Scientist: The target is a helix-turn-helix transcriptional regulator from Caulobacteraceae: MKEHDKESTPNRLDVALGLRIRQRRKSLGVSQTALADAIGLTFQQIQKYERGFNRVSFSRLVDIAHALDCRVVDLIGDLDDASIPSPLFRQNTAHLRESGAPELLAAYSAAPPALRRVILKLVLEIAKDQQARQSDEDLAGEDERIAS

The starting antibody Fv, numbered sequentially along each chain, is: VH: DVQLQESGPSLVKPSQTLSLTCSVTGDSITYINWSWIRKFPGNRLEYMGYVNMHEESKYNPSLKSRISITRDTSKNQYYLDLNSVTTEDTATYYCANMMRYYWGQGTLVTVSA VL: DIVLTQSPATLSVTPGNSVSLSCRASQSVEDDLHWYQQKSHESPRLLIKFASQSASGIPSRFSGSGSGTDFTLSINSVETEDFGMYFCQQDHQRPITFGGGTKLEIK

A model of the two together, with the target as the first chain:
């Protein structure tokens, strides 16, 4: 027989977030009372957050992240998974990590508008040509089927 | 690299107010609680209180009617005011952060006539 | 207030020997018990947090154990630089309190 569900069936995402808060707090050697004091709560409220029994509002999560010397994203982790369509935001910012990408953007932004259009046109033509070459290589590979 | 530096008088007369400043460099004081701790002759440490990110303060009950801890984030400083001091308040005063374990060098304050 | 009682008050040791310092809490502090070293004219230095977690940069000869009410700081093969005062501190419950300290001195 299960205990009554009211207090013992917290949302799975709230439990996961609470665990991440607890892990970060303990890695810094911060007690529940110390965290509570920093953000103006009781240690019982912190305890309930860490166990997932209370929802953490976004403003409260920001306070917690600041108190634990990390960012909100560090606490949330990657809660989207493969069953969710590819996140466009993540794709759009992945290119910024490529070597030279920040410098390219800075130079582009500094260029006069007419030159920006020329630069963009050149880059798009290079990308289009690269795409055509990849398609040609795929077709050539399809024609070669001899096993070694 | 975070540094905490206490400043204020080293000698205070009985019945006066002891006022100390903690200047913090290398990090902002905005986001966590910041504390004052004192060490008496004979090596007894006493936690005095803190001010937190919402400018709320809590004090050791032994001091609550005499103590005020405040902050000024624009100067990255926080302050101790201890009213109506007696010779029993002679101690080394530390500013400290008990969440990140930063300590100032300490300043000896002597209360004597 | 939670009272932390440290024993012994003074501990004399020959360098190279090992020692244990005791801290007893008047009520359970779970594992919210931390150990500091303080040498003359210096500020306290965190050694151990959460009863047993070594702080960053602390020599491995320092270790902590215990939970609830009884805690121990162990120093294996004491070095001359280890002499000074040792304090336990709890932040399980307001207000934060410290033990009375153990002075570690050369025999």
């Amino acid at each position: 027989m299960k205990e009554h569900d009211k207090e013992s069936t917290p949302n799975r995402l709230d439990v996961a977030l609470g665990l991440r808060i607890r892990q970060r707090r303990k890695s810094l050697g911060v007690s529940q009372t110390a965290l509570a004091d920093a953000i103006g709560l009781t240690f019982q409220q912190i305890q309930k957050y860490e166990r997932g029994f209370n929802r953490v509002s976004f403003s409260r999560l920001v306070d917690i992240a600041h108190a634990l010397d990390c960012r909100v994203v560090d606490l949330i982790g990657d809660l989207d998974d493969a069953s969710i369509p590819s996140p466009l935001f993540r794709q759009n910012t992945a290119h910024l990590r490529e070597s030279g990408a920040p410098e390219l953007l800075a130079a582009y932004s500094a260029a006069p508008p007419a030159l920006r259009r020329v630069i963009l046109k050149l880059v798009l033509e290079i990308a289009k040509d690269q795409q055509a070459r990849q398609s040609d290589e795929d077709l050539a590979g399809e024609d070669e089927r001899i096993a070694s | 690299d975070v540094q905490l530096q206490e400043s204020g008088p080293s000698l205070v007369k009985p019945s006066q107010t002891l006022s100390l400043t903690c200047s913090v460099t290398g990090d902002s004081i905005t986001y966590i609680n910041w504390s004052w701790i004192r060490k008496f002759p004979g090596n007894r440490l006493e936690y005095m209180g803190y001010v937190n990110m919402h400018e709320e303060s809590k004090y050791n009950p032994s001091l609550k009617s005499r103590i005020s801890i405040t902050r000024d984030t624009s100067k990255n400083q926080y302050y101790l005011d201890l009213n109506s001091v007696t010779t029993e308040d002679t101690a080394t005063y530390y500013c400290a952060n008990m969440m990140r374990y930063y300590w100032g060098q300490g300043t000896l304050v002597t209360v004597s006539a | 207030d939670i009272v932390l009682t440290q024993s012994p008050a003074t501990l004399s040791v020959t360098p190279g020997n090992s020692v244990s310092l005791s801290c007893r809490a008047s009520q359970s502090v779970e594992d919210d018990l931390h150990w500091y070293q303080q040498k003359s004219h210096e500020s306290p230095r965190l050694l151990i947090k959460f009863a047993s977690q070594s702080a960053s940069g602390i020599p491995s000869r320092f270790s902590g154990s215990g939970s609830g009410t009884d805690f121990t700081l162990s120093i294996n093969s004491v070095e001359t630089e280890d002499f000074g005062m040792y304090f336990c501190q709890q932040d399980h419950q307001r207000p934060i309190t410290f033990g009375g300290g153990t002075k570690l001195e050369i025999k």

Colleague: The structures and every rise or fall in binding are computed predictions, unconfirmed by measurement.

Scientist: With H: and L: marking the antibody's heavy and light chains, and target residues unprefixed, what does H:M53I in CDR-H2 do alongside H:M99G and H:R100G in CDR-H3?

Colleague: Predicted affinity is far lower, so the starting design remains the current lead. There, H:Met53 touches Ala38, Ile39, Asp63 and Ala67, H:Met99 rests against Val30, Ala38 and Ala67, and H:Arg100 hydrogen-bonds to the His66 and Ala67 backbone. Glycines probably strip away much of that grip, but the mutant cannot be placed reliably, and no single mutation can be blamed.

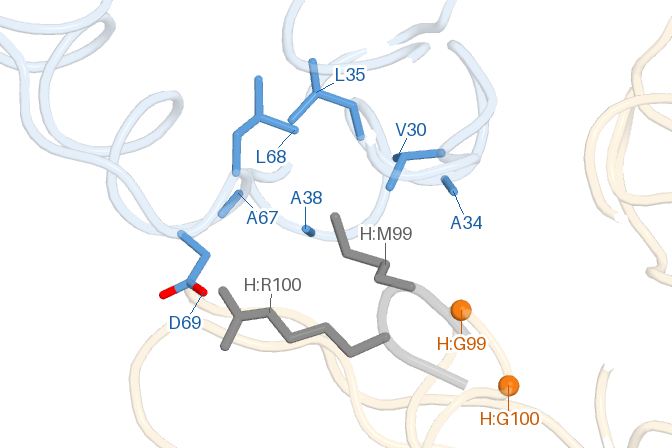
H:M99G and H:R100G overlaid on the earlier pose near Val30, Ala38 and Ala67, with old side chains gray, new ones orange and target residues blue. Each close-up shows one of several predicted models, with close polar atoms joined by dashes; the text goes by what most predictions agree on, which may be fewer bonds.

Scientist: What about L:Q93R in CDR-L3?

Colleague: Computed binding goes up, making this the current lead. The glutamine only grazes Thr33, whereas arginine lies against Phe43. Its long chain and flat, charged tip suit an aromatic ring, which may explain the gain even as H:Tyr101 loses its packing against Gly29.

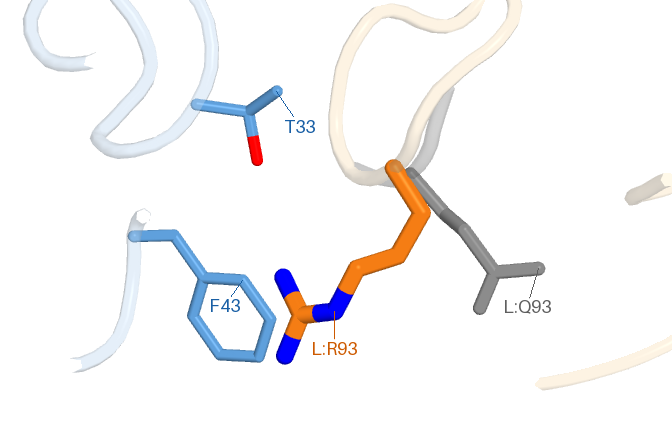
L:Q93R with Thr33 and Phe43.

Scientist: How does L:D31A in CDR-L1 fare?

Colleague: Predicted affinity is about the same, and the mutation is not kept. Alanine gives up a salt bridge to Lys26, while H:Arg100 gains a hydrogen bond to the His66 backbone. Either the bridge is worth little or the changes offset each other.

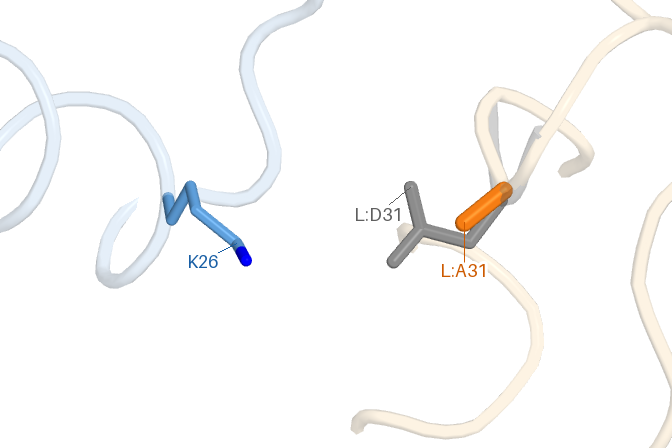
L:D31A with Lys26.

Scientist: And H:R100P in CDR-H3?

Colleague: This mutant is expected to be a much weaker binder, so arginine stays. Its hydrogen bond to the Ala67 backbone disappears, and proline finds no lasting contact. Neighboring H:Met99 also loses Ala38 and Ala67, although H:Met98 picks up Val30. Proline cannot donate that bond, and its rigid ring may distort the loop.

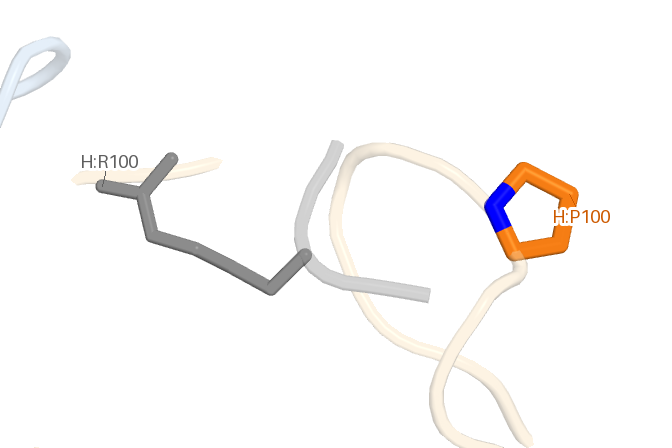
H:R100P, with the earlier binder overlaid on the new pose.

Scientist: What happens with H:E56Q in CDR-H2?

Colleague: Computed binding is essentially unchanged, and the current lead stands. Both glutamate and glutamine merely brush Gly40, so the charge seems unimportant at this edge of the interface.

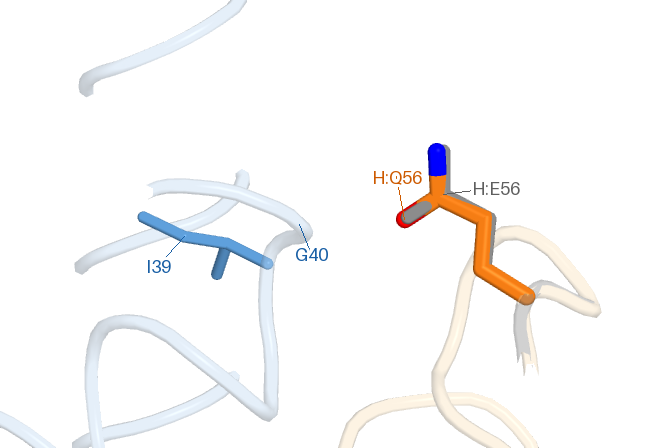
H:E56Q with Ile39 and Gly40.

Scientist: What does H:N33E do in CDR-H1?

Colleague: Predicted affinity is lower, and the mutant is set aside. Asparagine sits against Ala38, but glutamate lies against Asp37, where like charges may repel. Some contacts form elsewhere, while the light chain loses contacts with Lys26, Leu28 and Ser31.

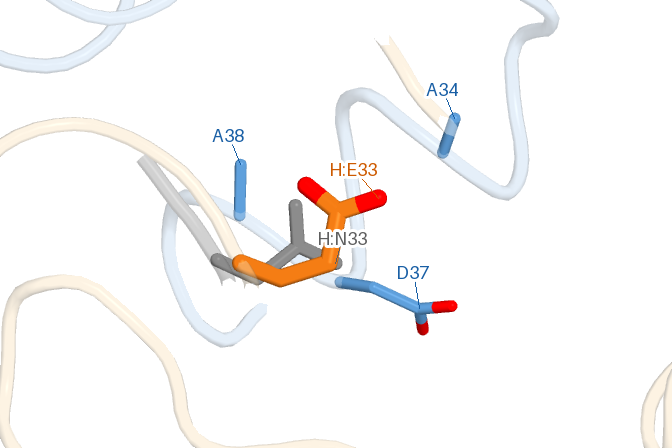
H:N33E with Ala34, Asp37 and Ala38.

Scientist: And H:N33G at the same position?

Colleague: Computed binding goes down, so the current lead keeps asparagine. Glycine hardly reaches Ala38, and a new contact between H:Met99 and Leu35 does not compensate. Together with the glutamate result, this suggests a site that needs filling without negative charge.

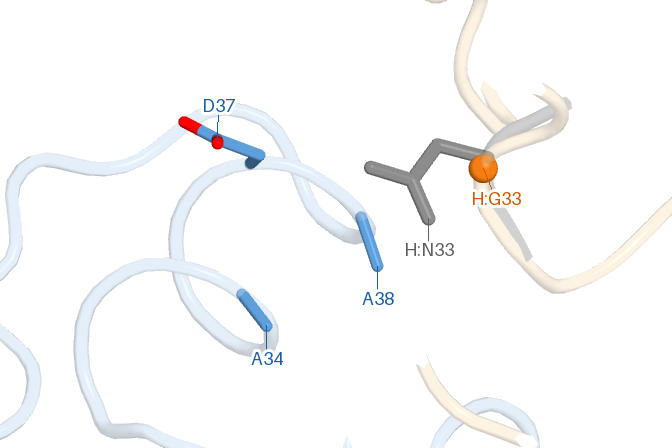
H:N33G with Ala34, Asp37 and Ala38.

Scientist: How about L:H92L in CDR-L3?

Colleague: It is expected to be a weaker binder and is dropped. Either residue hydrogen-bonds to Thr33 through its own backbone, so that bond does not explain the result. The cost may be indirect: L:Asp32 loses touch with Ser31, L:Phe50 with Lys26, and L:Lys49 no longer bonds to the Leu28 backbone.

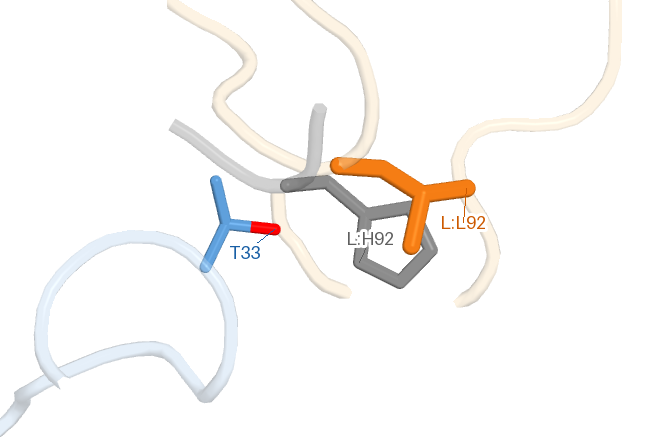
L:H92L with Thr33.

Scientist: What comes of H:M99W in CDR-H3?

Colleague: Computed binding goes down sharply, and methionine stays. Tryptophan retains the contacts with Val30, Ala34, Ala38 and Ala67 and adds Leu35 and Leu68. However, H:Arg100 and L:Lys49 lose their hydrogen bonds to the backbone of Ala67 and Leu28, respectively. The ring suits this hydrophobic patch chemically, but its bulk may push the surrounding interface apart.

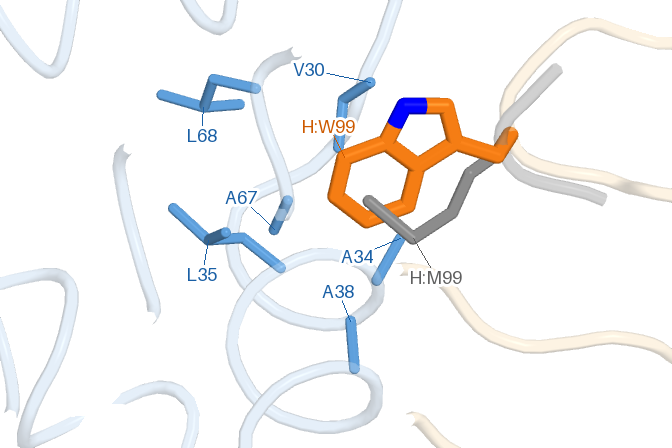
H:M99W with Val30, Ala34, Leu35, Ala38, Ala67 and Leu68.

Scientist: What if H:Y50W in CDR-H2, H:Y101D in CDR-H3 and L:F50K in CDR-L2 come together?

Colleague: Predicted affinity holds about level, and none is carried forward. H:Trp50 touches and hydrogen-bonds to Asp37 as tyrosine does. H:Asp101 loses the bond to the Gly29 backbone, while L:Lys50 keeps Gly29, leaves Lys26 and approaches the similarly charged Arg25. H:Met53 and H:Met99 also lose Ala38. The contacts do not explain why all this is tolerated.

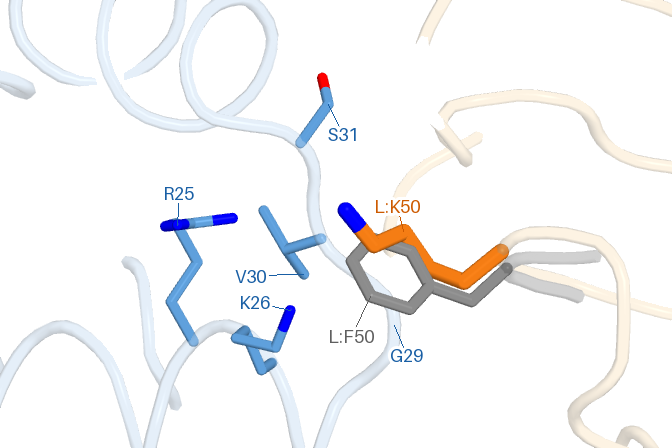
L:F50K with Arg25, Lys26 and Gly29.

Scientist: What about H:Y31I, H:I32G and H:N33L, all in CDR-H1?

Colleague: This mutant is expected to be a stronger binder and becomes the current lead. H:Ile31 keeps tyrosine's contact with His66, while H:Gly32 gives up Ala67 and only skims Ala38. H:Leu33 settles against Ala34 and Asp37 where asparagine meets Ala38, and H:Met99 gains Leu35. Leucine fits the idea of filling that site without charge, but the credit belongs to the set.

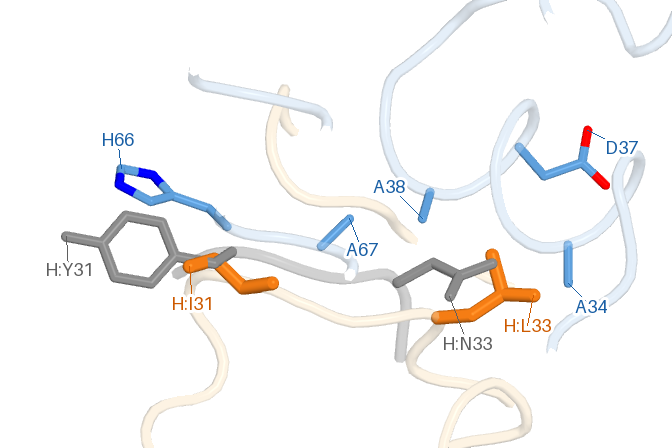
H:N33L and H:Y31I with Ala34, Asp37, Ala38 and His66.

Scientist: How does H:L33E in CDR-H1 fare with L:K49R in the framework and L:F50W in CDR-L2?

Colleague: Predicted affinity is much lower, so the current lead is retained. In that lead, H:Leu33 meets Ala34 and Asp37, L:Lys49 holds Leu28 and Gly29, and L:Phe50 covers Lys26 and Gly29. The mutant's placement is too uncertain to assign contacts. Glutamate near Asp37 is again a suspect, though the larger light-chain residues may contribute.

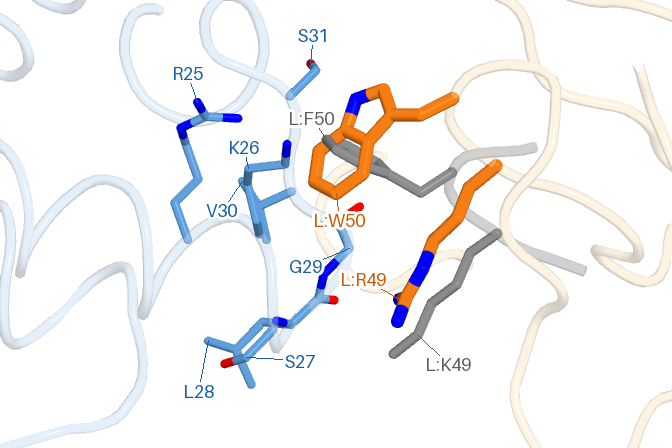
L:F50W and L:K49R with Lys26, Leu28 and Gly29.

Scientist: And H:M99L in CDR-H3?

Colleague: Predicted affinity is higher, and this mutant takes over as the current lead. Leucine keeps Val30, Ala38 and Ala67 and trades Leu35 for Ala34. Less flexible than methionine and smaller than tryptophan, it may fill the patch without crowding it. The salt bridge from L:Asp31 to Lys26 disappears, again suggesting it is dispensable.

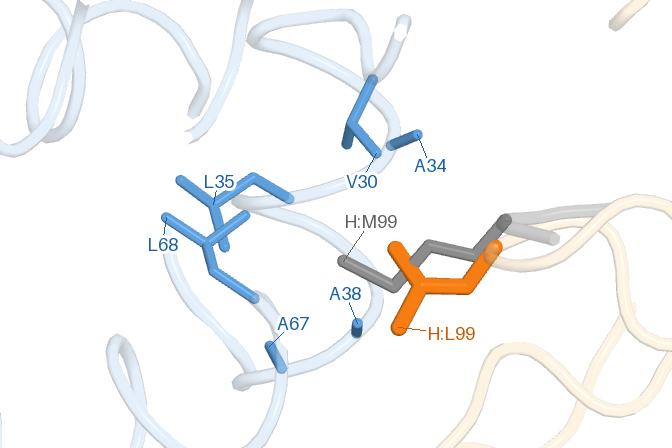
H:M99L with Val30, Ala34, Leu35, Ala38 and Ala67.

Scientist: What does H:N52R do in CDR-H2?

Colleague: Computed binding goes down steeply, so asparagine stays. It hydrogen-bonds to the Asp37 backbone and nestles against Ala38, whereas arginine forms a salt bridge with Asp37 and touches Gly40. Although H:Ile31 gains contacts, H:Met53 loses its backbone bond and packing with Ala38, and H:His54 loses Ile39. The longer side chain seems to dislodge a closely fitted loop.

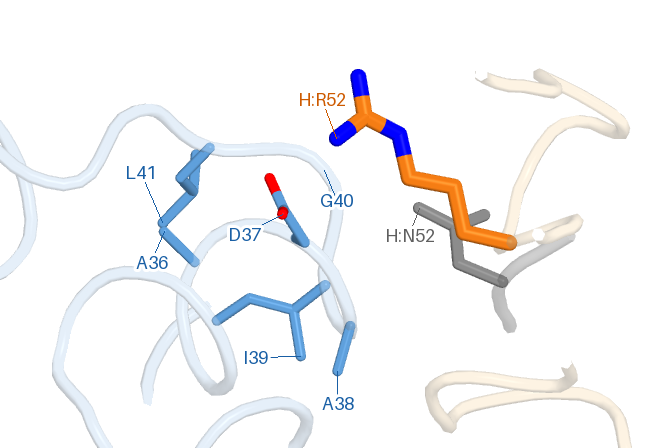
H:N52R with Asp37, Ala38, Ile39 and Gly40.

Scientist: What about H:Y101H in CDR-H3 with L:D91N and L:R93S in CDR-L3?

Colleague: The combination is expected to be a weaker binder and is not adopted. H:His101 preserves the bond to the Gly29 backbone and L:Asn91 those to Ser31, but L:Ser93 loses Phe43 and scarcely reaches Thr33. That loss is a plausible cause, though not an isolated one: other contacts shift, and H:Met53 loses its backbone bond to Ala38.

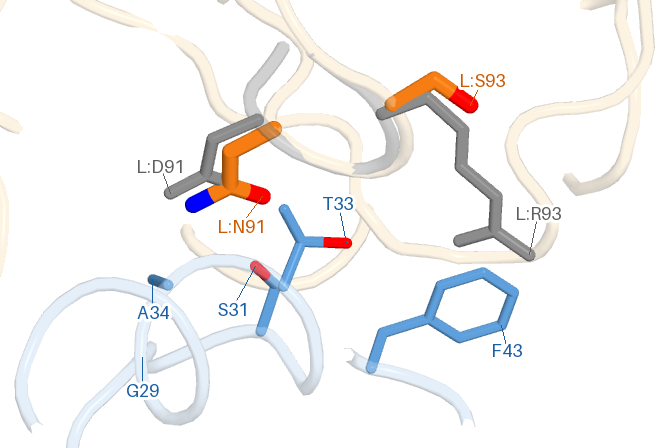
L:D91N and L:R93S with Ser31, Thr33 and Phe43.

Scientist: How do H:M53I and H:E56Q in CDR-H2 fare with H:R100G in CDR-H3?

Colleague: Predicted affinity is lower, leaving the current lead in place. H:Ile53 keeps the backbone bond to Ala38 and contact with Ile39, but no longer presses against Ala38 or Asp63. H:Gly100 loses the bonds to the His66 and Ala67 backbone. H:Gln56 still just grazes Gly40 and is neutral alone, so the other two mutations probably carry the cost, in unknown shares.

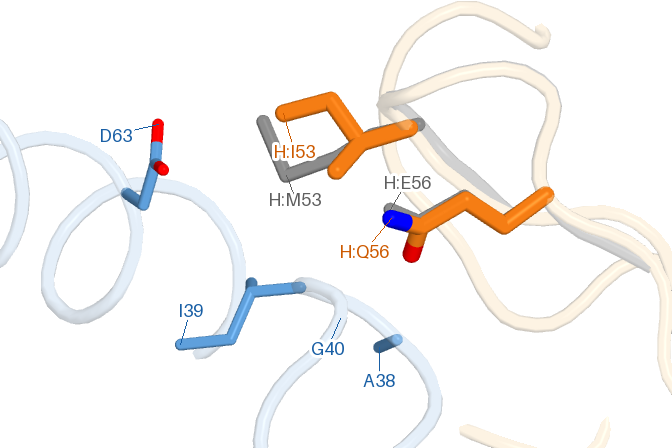
H:M53I and H:E56Q with Ala38, Ile39, Gly40 and Asp63.

Scientist: And H:I31N in CDR-H1?

Colleague: Computed binding stays about the same, so isoleucine remains. Asparagine keeps the His66 contact and adds a hydrogen bond to its backbone, while H:Met53 loses its packing against Ala38. The new bond may merely repay that loss or the cost of shedding water.

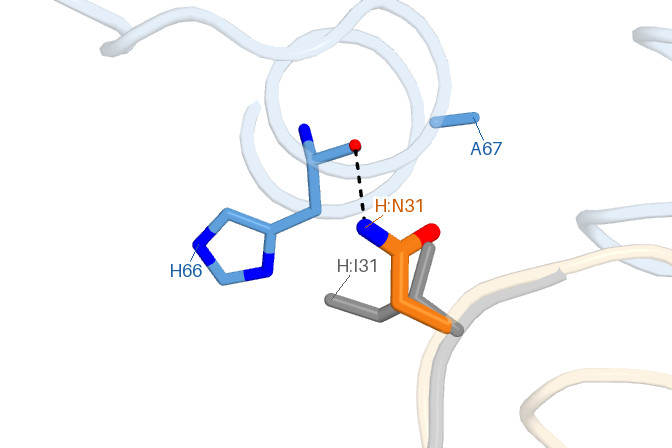
H:I31N with His66 and Ala67.

Scientist: Which design comes out best overall?

Colleague: It carries H:Y31I, H:I32G, H:N33L, H:M99L and L:Q93R, with a confidently modeled interface and far higher predicted affinity than the start: VH: DVQLQESGPSLVKPSQTLSLTCSVTGDSITIGLWSWIRKFPGNRLEYMGYVNMHEESKYNPSLKSRISITRDTSKNQYYLDLNSVTTEDTATYYCANMLRYYWGQGTLVTVSA VL: DIVLTQSPATLSVTPGNSVSLSCRASQSVEDDLHWYQQKSHESPRLLIKFASQSASGIPSRFSGSGSGTDFTLSINSVETEDFGMYFCQQDHRRPITFGGGTKLEIK

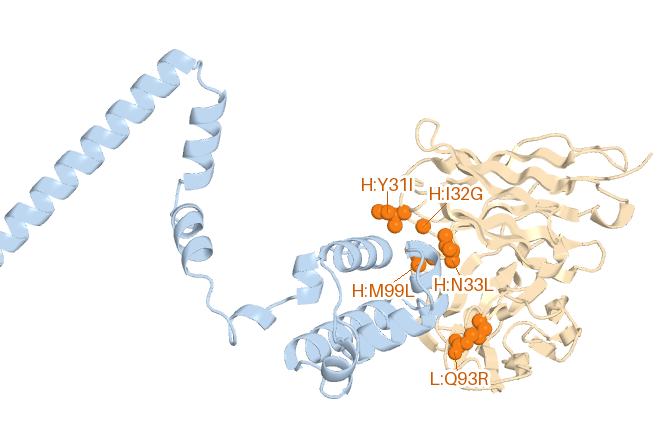
The whole final complex, with the target pale blue, the binder pale orange and side chains that differ from the start as orange spheres.

Scientist: So what does this target want from a binder?

Colleague: The predictions favor medium-sized hydrophobic side chains against its alanine-rich helical surface: H:Leu99 at Val30, Ala34, Ala38 and Ala67, with H:Leu33 nearby, supported only in combination with H:Ile31 and H:Gly32. They also favor the long reach of L:Arg93 to Phe43.

Around that core, the favored design hydrogen-bonds to the target's backbone, notably through a compact H:Asn52 at Asp37, the H:Met53 backbone at Ala38, and H:Arg100 at His66 and Ala67. H:Tyr50 and L:Arg94 engage Asp37 and L:Asp91 holds Ser31, though their individual worth is untested. Histidine is preferred to leucine at L:92, while the charges at L:31 and H:56 appear optional.

The predictions argue against glutamate or glycine at H:33, tryptophan at H:99, arginine at H:52 and proline at H:100. Extra packing or a new salt bridge seems a poor trade when it disturbs the hydrogen bonds to this target's backbone.